A binder at this site on a HigA family addiction module antidote protein had to cover a largely helical surface where aromatic rings lie among charged and amide side chains. The chemical problem was to bury nonpolar surface without leaving the neighbouring polar groups short of partners.

Target sequence: MPSFARPIHPGEYLREEYLVPLGLSAGSLARRLSLPRTRIERIVKKEVGISSDTALRLGRYFGTRQQFWTNFQHAYELETGARTLAGELEAITPRSEEQGAA

Starting minibinder, 85 residues: MSKLEKLEKKYSKKVDISLTMFKVKGKLRINAHIDYKGNLFLFRVDPDTVRFIPIGSDSKEFEEIAEILEKLVPELRKLIKELQQ

Predicted structure:
Amino acid sequence: MPSFARPIHPGEYLREEYLVPLGLSAGSLARRLSLPRTRIERIVKKEVGISSDTALRLGRYFGTRQQFWTNFQHAYELETGARTLAGELEAITPRSEEQGAA
Amino acid sequence: MSKLEKLEKKYSKKVDISLTMFKVKGKLRINAHIDYKGNLFLFRVDPDTVRFIPIGSDSKEFEEIAEILEKLVPELRKLIKELQQ
């Protein structure tokens, strides 16, 4: 079966490309960000997305561009949303396809 | 300005590039984030390998940044080797 690449949740990227390599736990990161431990835990478990508040703190701590984590979250939401909403989106007639006399 | 920051600025004229460097098990690694036309391209550069981390499967904009990557990746690997000495 050909596979489509699955969307990568930003929490998975945070865990695999920052926390694991640096030896940081979710609790340790939460303390450094001045956030509740459960917020970071839920993000790395892919249970919730990255809010703008958390995104700004991550950018400051890791030195990534300020917009990176929010842009990642948006890309994830659009890709997953496009899959989830496909039928509903198909039911919407683009304005350019609307017929005047119809 | 560090050599990493200089590379970041050198290549950020037409695309937004963010580079972070750290050690993993004693070896240097660079995470490279490129934002081009609202698309994210993520690379992991290790001393001996480069790995593209996919976000979505069909970004044709990847071809448009290929010339930048062909120049940037070797410079990042050279920097890792210089600092790892």

All structures and binding outcomes here were computed, not measured. Each mutant was made from the parent, meaning the best design up to that point, and compared with it.

## Mutant 1

With p.Leu40Asn adopted, the binder was predicted to hold the target more loosely. On the binder's third strand, Leu40 had rested against target Phe68, Asn71 and Phe72, whereas asparagine only grazed Ala75. Binder His33 also lost its hydrogen bonds to target Tyr13 and Tyr18. A polar amide was probably a poor cover for the phenylalanine rings, and leucine stayed.

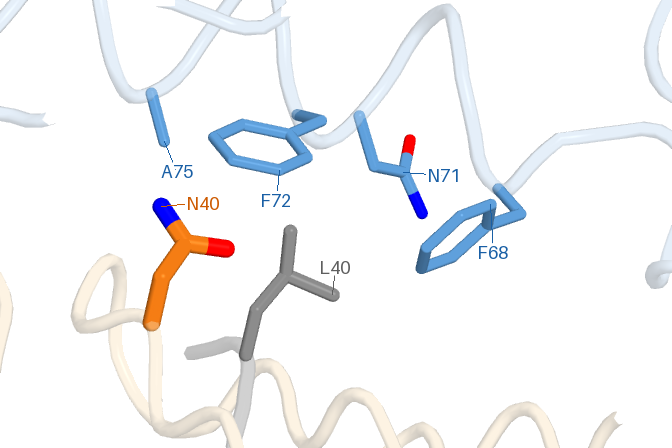
The p.Leu40Asn site with target Phe68, Asn71, Phe72 and Ala75, showing the old side chain in gray, the new one in orange and target residues in blue. Dashes in these pictures mark polar contacts in a single prediction; a bond that most other predictions lack is treated as absent in the text.

## Mutant 2

When the binder took on p.Asp35Glu and p.Phe52Tyr, its predicted engagement was enhanced. The longer acid at position 35, on the second strand, kept the hydrogen bond to target Asn71, while neither ring at 52 made steady contact. The contacts did not explain the gain, but both mutations entered the parent.

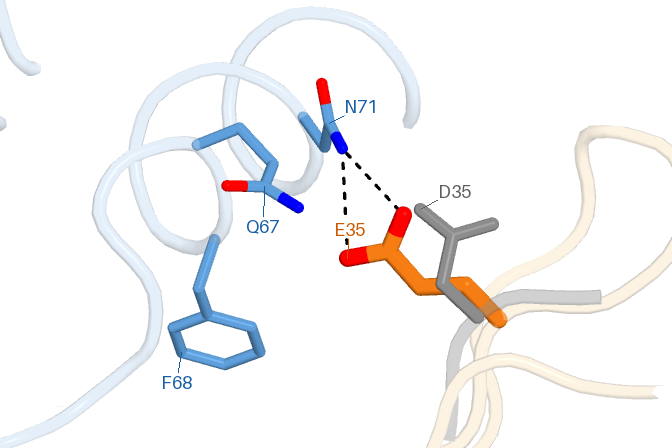
The p.Asp35Glu site with target Gln67, Phe68 and Asn71.

## Mutant 3

The mutation p.Leu40Tyr was unfavorable for predicted binding and was dropped. Tyrosine hydrogen-bonded to target Asn71 but gave up leucine's packing on Phe68 and Phe72, and binder Glu35 lost its own bond to Asn71. The mutant seemed to have sacrificed nonpolar contact merely to change Asn71's partner.

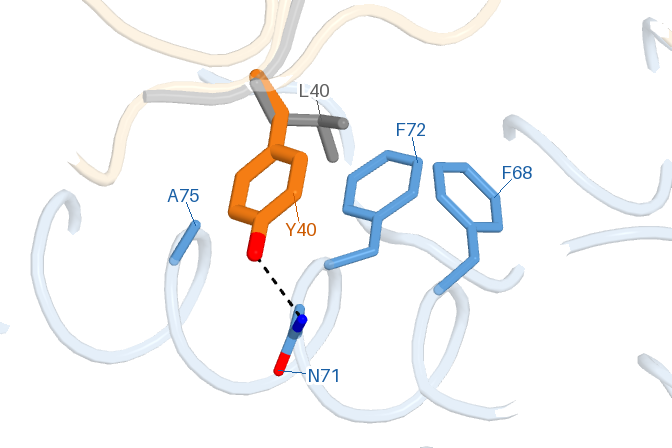
The p.Leu40Tyr site with target Phe68, Asn71, Phe72 and Ala75.

## Mutant 4

Under p.Leu42Val and p.Arg44Trp, both on the third strand, the modelled interface became much weaker. The shorter valine still touched target Tyr13 and Phe68 but no longer reached Phe72. Tryptophan replaced a salt bridge to target Glu17 with a hydrogen bond, although binder Arg29 picked up a bridge to that acid. Either mutation could have been costly, and neither was kept.

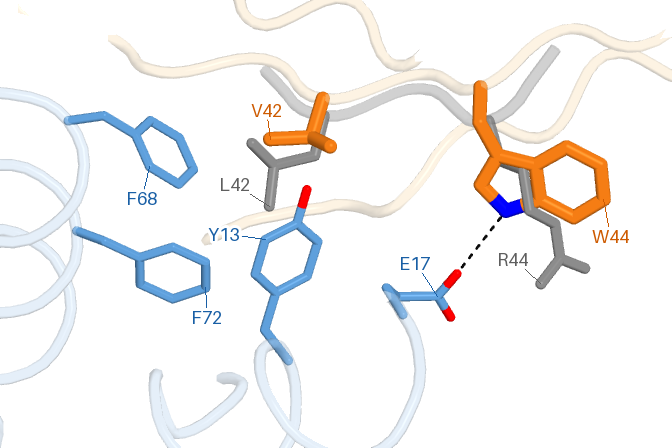
The p.Leu42Val and p.Arg44Trp sites with target Tyr13, Glu17, Phe68 and Phe72.

## Mutant 5

Together, p.Ile53Met, p.Gly56Pro and p.Asp58Ser made predicted binding weaker, so the parent stood. Methionine preserved the fourth strand's contacts with target Tyr13 and Glu17. In the following loop, proline settled against target Pro7 and Glu79, while position 58 stayed off the interface. Proline may have strained the loop, as binder Ile17 and Thr20 lost contacts farther away, but its effect was not isolated.

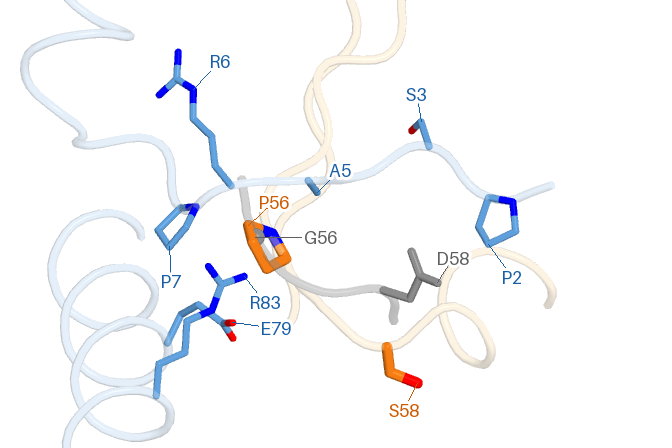
The p.Gly56Pro and p.Asp58Ser sites with nearby target residues, including Pro7 and Glu79.

## Mutant 6

The p.Pro54Lys mutant was predicted to bind more tightly than the parent, and replaced it. On the fourth strand, proline had only brushed target Ile8, whereas lysine formed a salt bridge with Glu79. Supplying that acid with a countercharge plausibly drove the gain, although other contacts shifted too, including a new bridge from binder Glu35 to target Arg65.

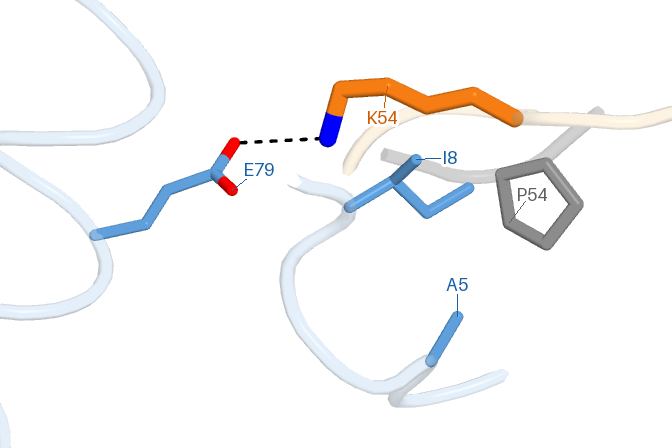
The p.Pro54Lys site with target Ala5, Ile8 and Glu79.

## Mutant 7

Once p.Asn31Asp, p.Leu40Glu and p.Leu42Lys were introduced, predicted binding was far poorer, and all were discarded. The complex could not be modelled reliably, so the new contacts were unknown. Binder Asn31 had bonded to the backbone of target Glu17, and the leucines had covered target Tyr13, Phe68 and Phe72. Burying charges against those rings would probably have been expensive.

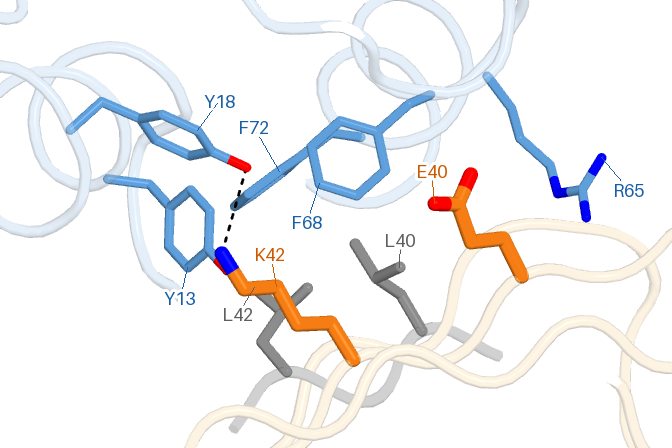
The p.Leu42Lys and p.Leu40Glu sites with target Tyr13, Tyr18, Arg65, Phe68 and Phe72.

## Mutant 8

With p.Val24Arg and p.Ile55Thr in the binder, engagement was expected to be severely impaired. On the first strand, arginine kept valine's contact with target Pro21 and added backbone hydrogen bonds to target Val20 and Pro21. Loop residue 55 moved from target Pro2 to Phe72. Meanwhile, binder Thr20 and Asn31 lost contacts with target Tyr18, suggesting a disturbed fit across the sheet. The pair was not retained.

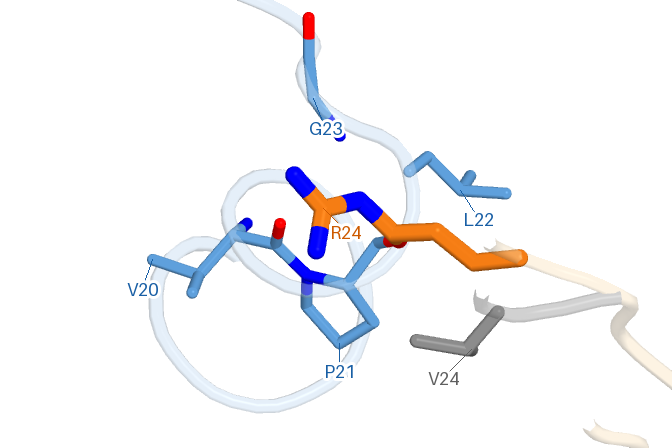
The p.Val24Arg site with target Val20, Pro21, Leu22 and Gly23.

## Mutant 9

The mutation p.Phe62His was roughly neutral for predicted binding, and the parent was unchanged. Neither side chain at this position in the binder's second helix touched the target steadily, which probably explained the tolerance. Binder Glu35 lost its bridge to target Arg65 and gained packing on Asn71, with little net effect.

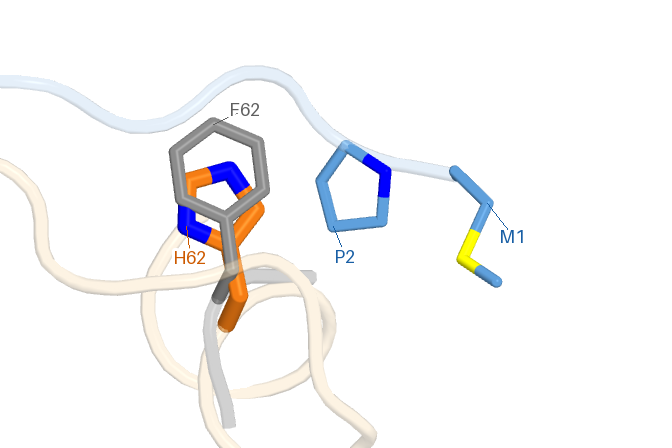
The p.Phe62His site with target Met1 and Pro2.

## Mutant 10

Under p.Ile55Ala and p.Ile65His, the computed interface became neither clearly stronger nor weaker, and neither was carried forward. Alanine gave up the loop's contact with target Pro2, and binder position 65, in the second helix, remained off the interface. The contact with the target's N-terminus therefore appeared dispensable.

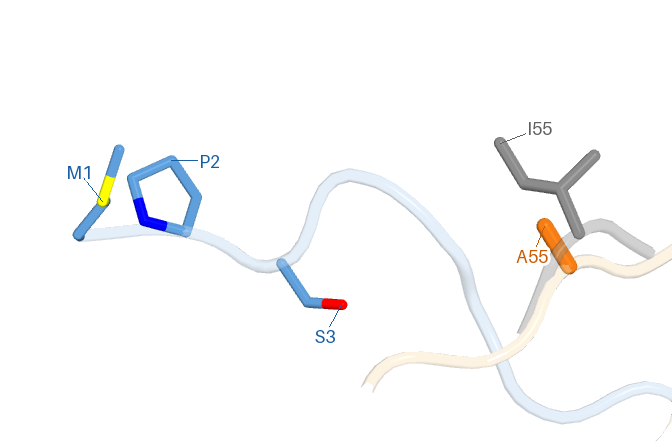
The p.Ile55Ala site with target Met1, Pro2 and Ser3.

## Mutant 11

Combining p.Lys54Ala and p.Ser57Ala weakened predicted binding, so both were set aside. Alanine at 54 could not bridge to target Glu79, while loop position 57 had no steady contact before or after. The binder's first strand also lost contacts with target Arg65 and Tyr18. The result agreed with mutant 6 on the value of lysine, though the second mutation may have contributed.

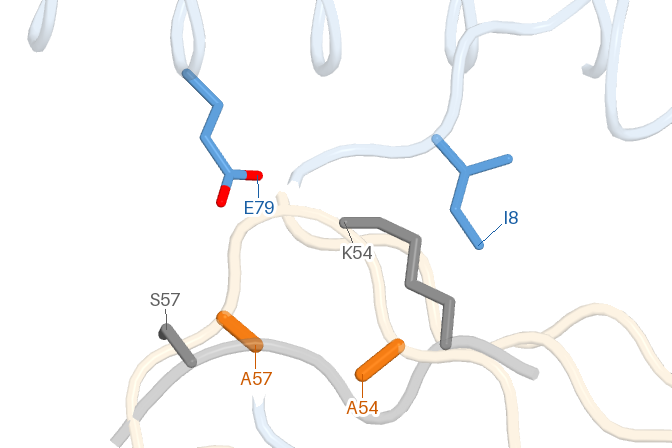
The p.Lys54Ala and p.Ser57Ala sites with target Ile8 and Glu79.

## Mutant 12

The p.Ile53Arg mutant was predicted to bind less tightly than the parent, which stayed. Isoleucine had lain against target Tyr13 and Glu17; arginine instead touched Ile8 and formed a salt bridge with Glu16. Binder Ser18, Thr20 and Asn31 all lost hydrogen bonds to the target. The new ion pair apparently could not repay the lost packing and the rearrangement.

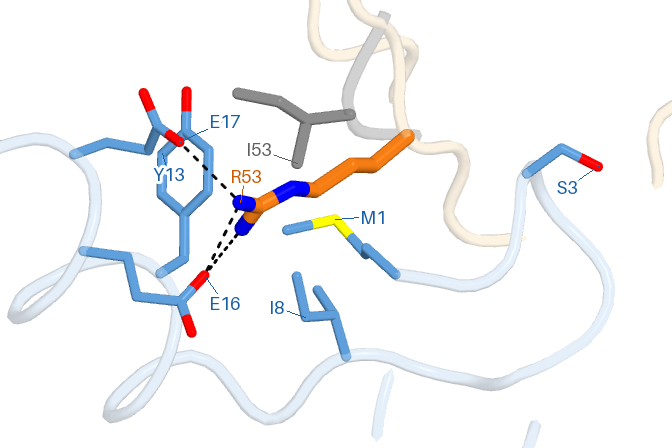
The p.Ile53Arg site with target Ile8, Tyr13, Glu16 and Glu17.

## Mutant 13

With p.Asn31Asp adopted alone, the binder was predicted to hold the target far more loosely, and the mutation was rejected. On the second strand, asparagine had packed on target Tyr18 and hydrogen-bonded to the Glu17 backbone. Aspartate bonded to Tyr18 instead. Although similar in size, it lacks the amide's hydrogen-bond donor and brings negative charge near Glu17, both likely penalties. This mutation might alone have accounted for much of the loss in mutant 7.

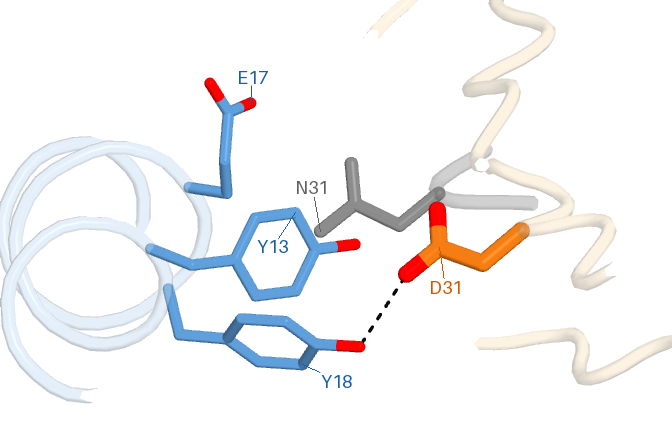
The p.Asn31Asp site with target Tyr13, Glu17 and Tyr18.

## Mutant 14

When the binder took on p.Leu40Val and p.Gly56Asn, predicted engagement improved, giving a new parent. Valine kept the packing on target Phe68 and Phe72 that asparagine and tyrosine had lost at position 40. Loop residue Asn56 only skimmed target Phe4, but binder Lys54 gained contact with target Ile8 and Phe72. The smaller valine may have allowed a closer fit, though the credit could not be divided.

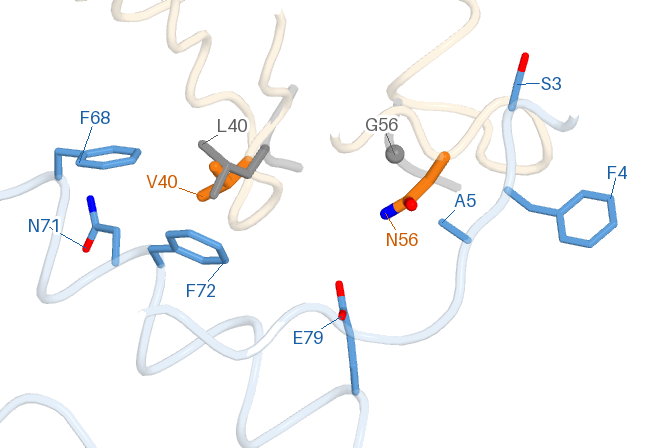
The p.Leu40Val and p.Gly56Asn sites with target residues including Phe4, Phe68, Asn71 and Phe72.

## Mutant 15

The pair p.Asn31Tyr and p.Ser57His was highly unfavorable for predicted binding and was not kept. No dependable arrangement of the complex emerged. In the parent, Ser57 had touched target Ser3, and Asn31 had fitted against target Glu17 and Tyr18. A bulky ring in place of that amide was a plausible cause, but histidine could not be cleared.

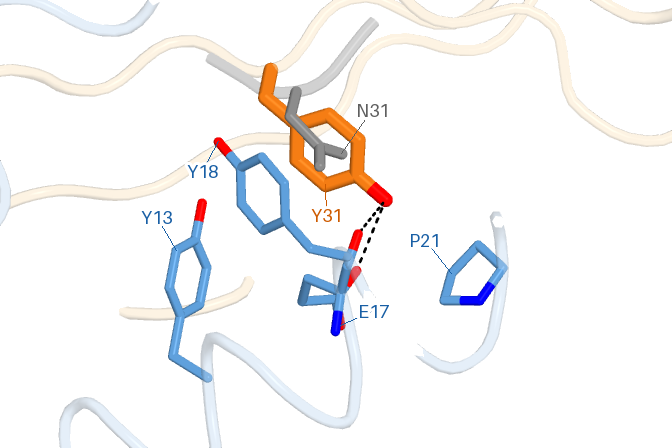
The p.Asn31Tyr site with target Tyr13, Glu17, Tyr18 and Pro21.

## Mutant 16

Under p.Ile17Val, the modelled interface was about as strong as before, and isoleucine remained. Both residues at this first-strand position made only glancing contact with target Arg65, so removing a carbon presumably mattered little.

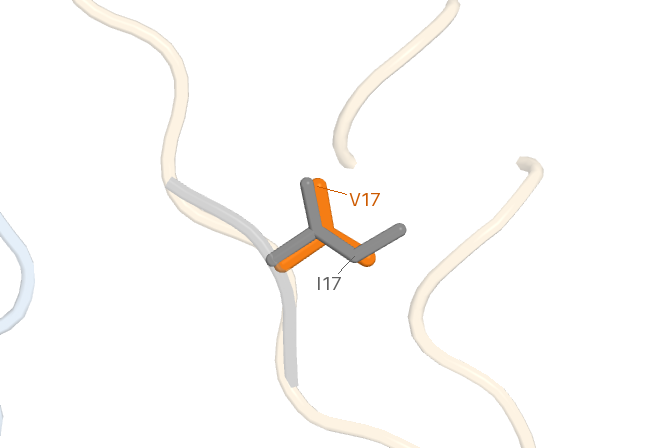
The p.Ile17Val site, with no target residue close enough to be drawn.

## Mutant 17

Introducing p.Glu35Arg and p.Leu42Ala made predicted binding much weaker, and the parent stood. Glu35 had bridged to target Arg65, bonded to Asn71 and touched Phe68; arginine merely lay against Asn71. Alanine at 42 retained target Tyr13 but lost Phe68 and Phe72. Like charges near Arg65 and uncovered aromatic rings were both credible causes.

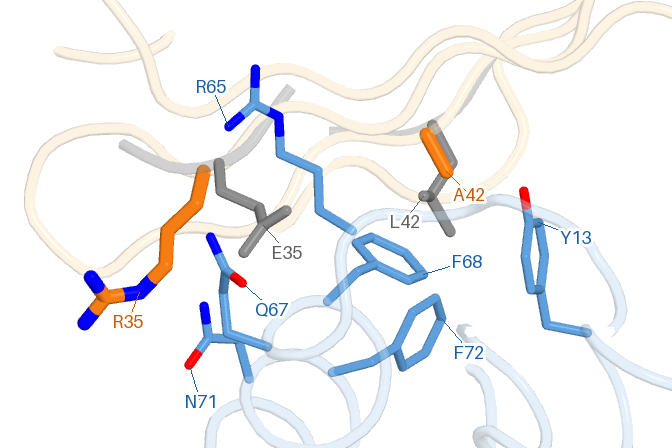
The p.Glu35Arg and p.Leu42Ala sites with target Tyr13, Arg65, Phe68, Asn71 and Phe72.

## Mutant 18

The mutant carrying p.Asp16Gly, p.Thr20Val and p.Gly38Asn was predicted to bind more tightly than the parent, and all were kept. On the first strand, glycine gave up a salt bridge to target Arg65, and valine exchanged threonine's hydrogen bond to target Tyr18 for packing on target Tyr18 and Phe62. Loop residue Asn38 reached target Leu78. Added packing may have outweighed the lost polar contacts, but no mutation was tested alone.

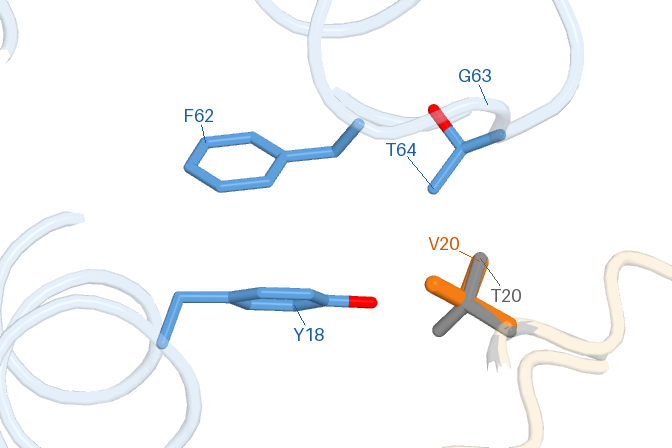
The p.Thr20Val site with target Tyr18, Phe62, Gly63 and Thr64.

## What the predictions favored

Mutant 18 was the best design overall, with a confidently modelled interface and far better predicted binding than the start. It combined the mutations of mutants 2, 6, 14 and 18.

Final sequence: MSKLEKLEKKYSKKVGISLVMFKVKGKLRINAHIEYKNNVFLFRVDPDTVRYIKINSDSKEFEEIAEILEKLVPELRKLIKELQQ

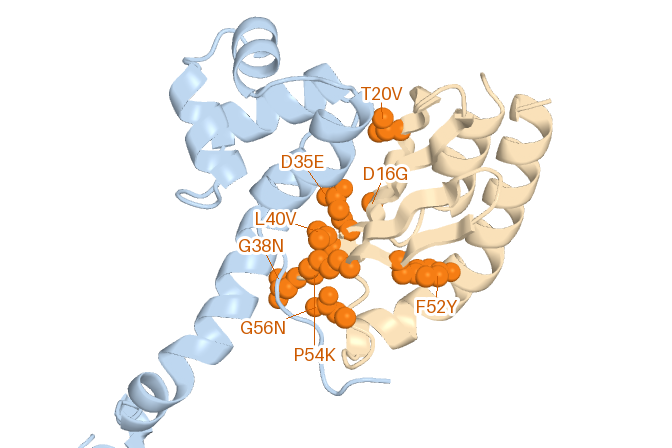
The final complex, with the target in pale blue, the binder in pale orange and side chains that differ from the start as orange spheres.

The predictions favored nonpolar side chains over the target's aromatic surface. Binder Val40 and Leu42 covered target Phe68 and Phe72, with Leu42 and Ile53 against Tyr13. Binder Val20, Phe22 and Val24 spanned the patch formed by target Tyr18, Pro21, Leu22 and Phe62.

Around this packing, the favored design placed matched polar partners: an amide at binder position 31 for the target's Glu17 backbone, His33 for target Tyr13 and Tyr18, and Ser18 for the Arg65 backbone. Binder Glu35 met target Arg65 and Asn71, while binder Arg44 and Lys54 paired with target Glu17 and Glu79. Of these, Asn31 and Lys54 had the support of single mutations.

The predictions argued against aspartate at binder position 31, asparagine or tyrosine at 40, and arginine at 53. Shortening Leu42, reversing the charge at 35 and replacing Arg44 were also suspect, though seen only in combinations. New hydrogen bonds or salt bridges did not improve predicted binding where they displaced packing on the target's aromatic rings.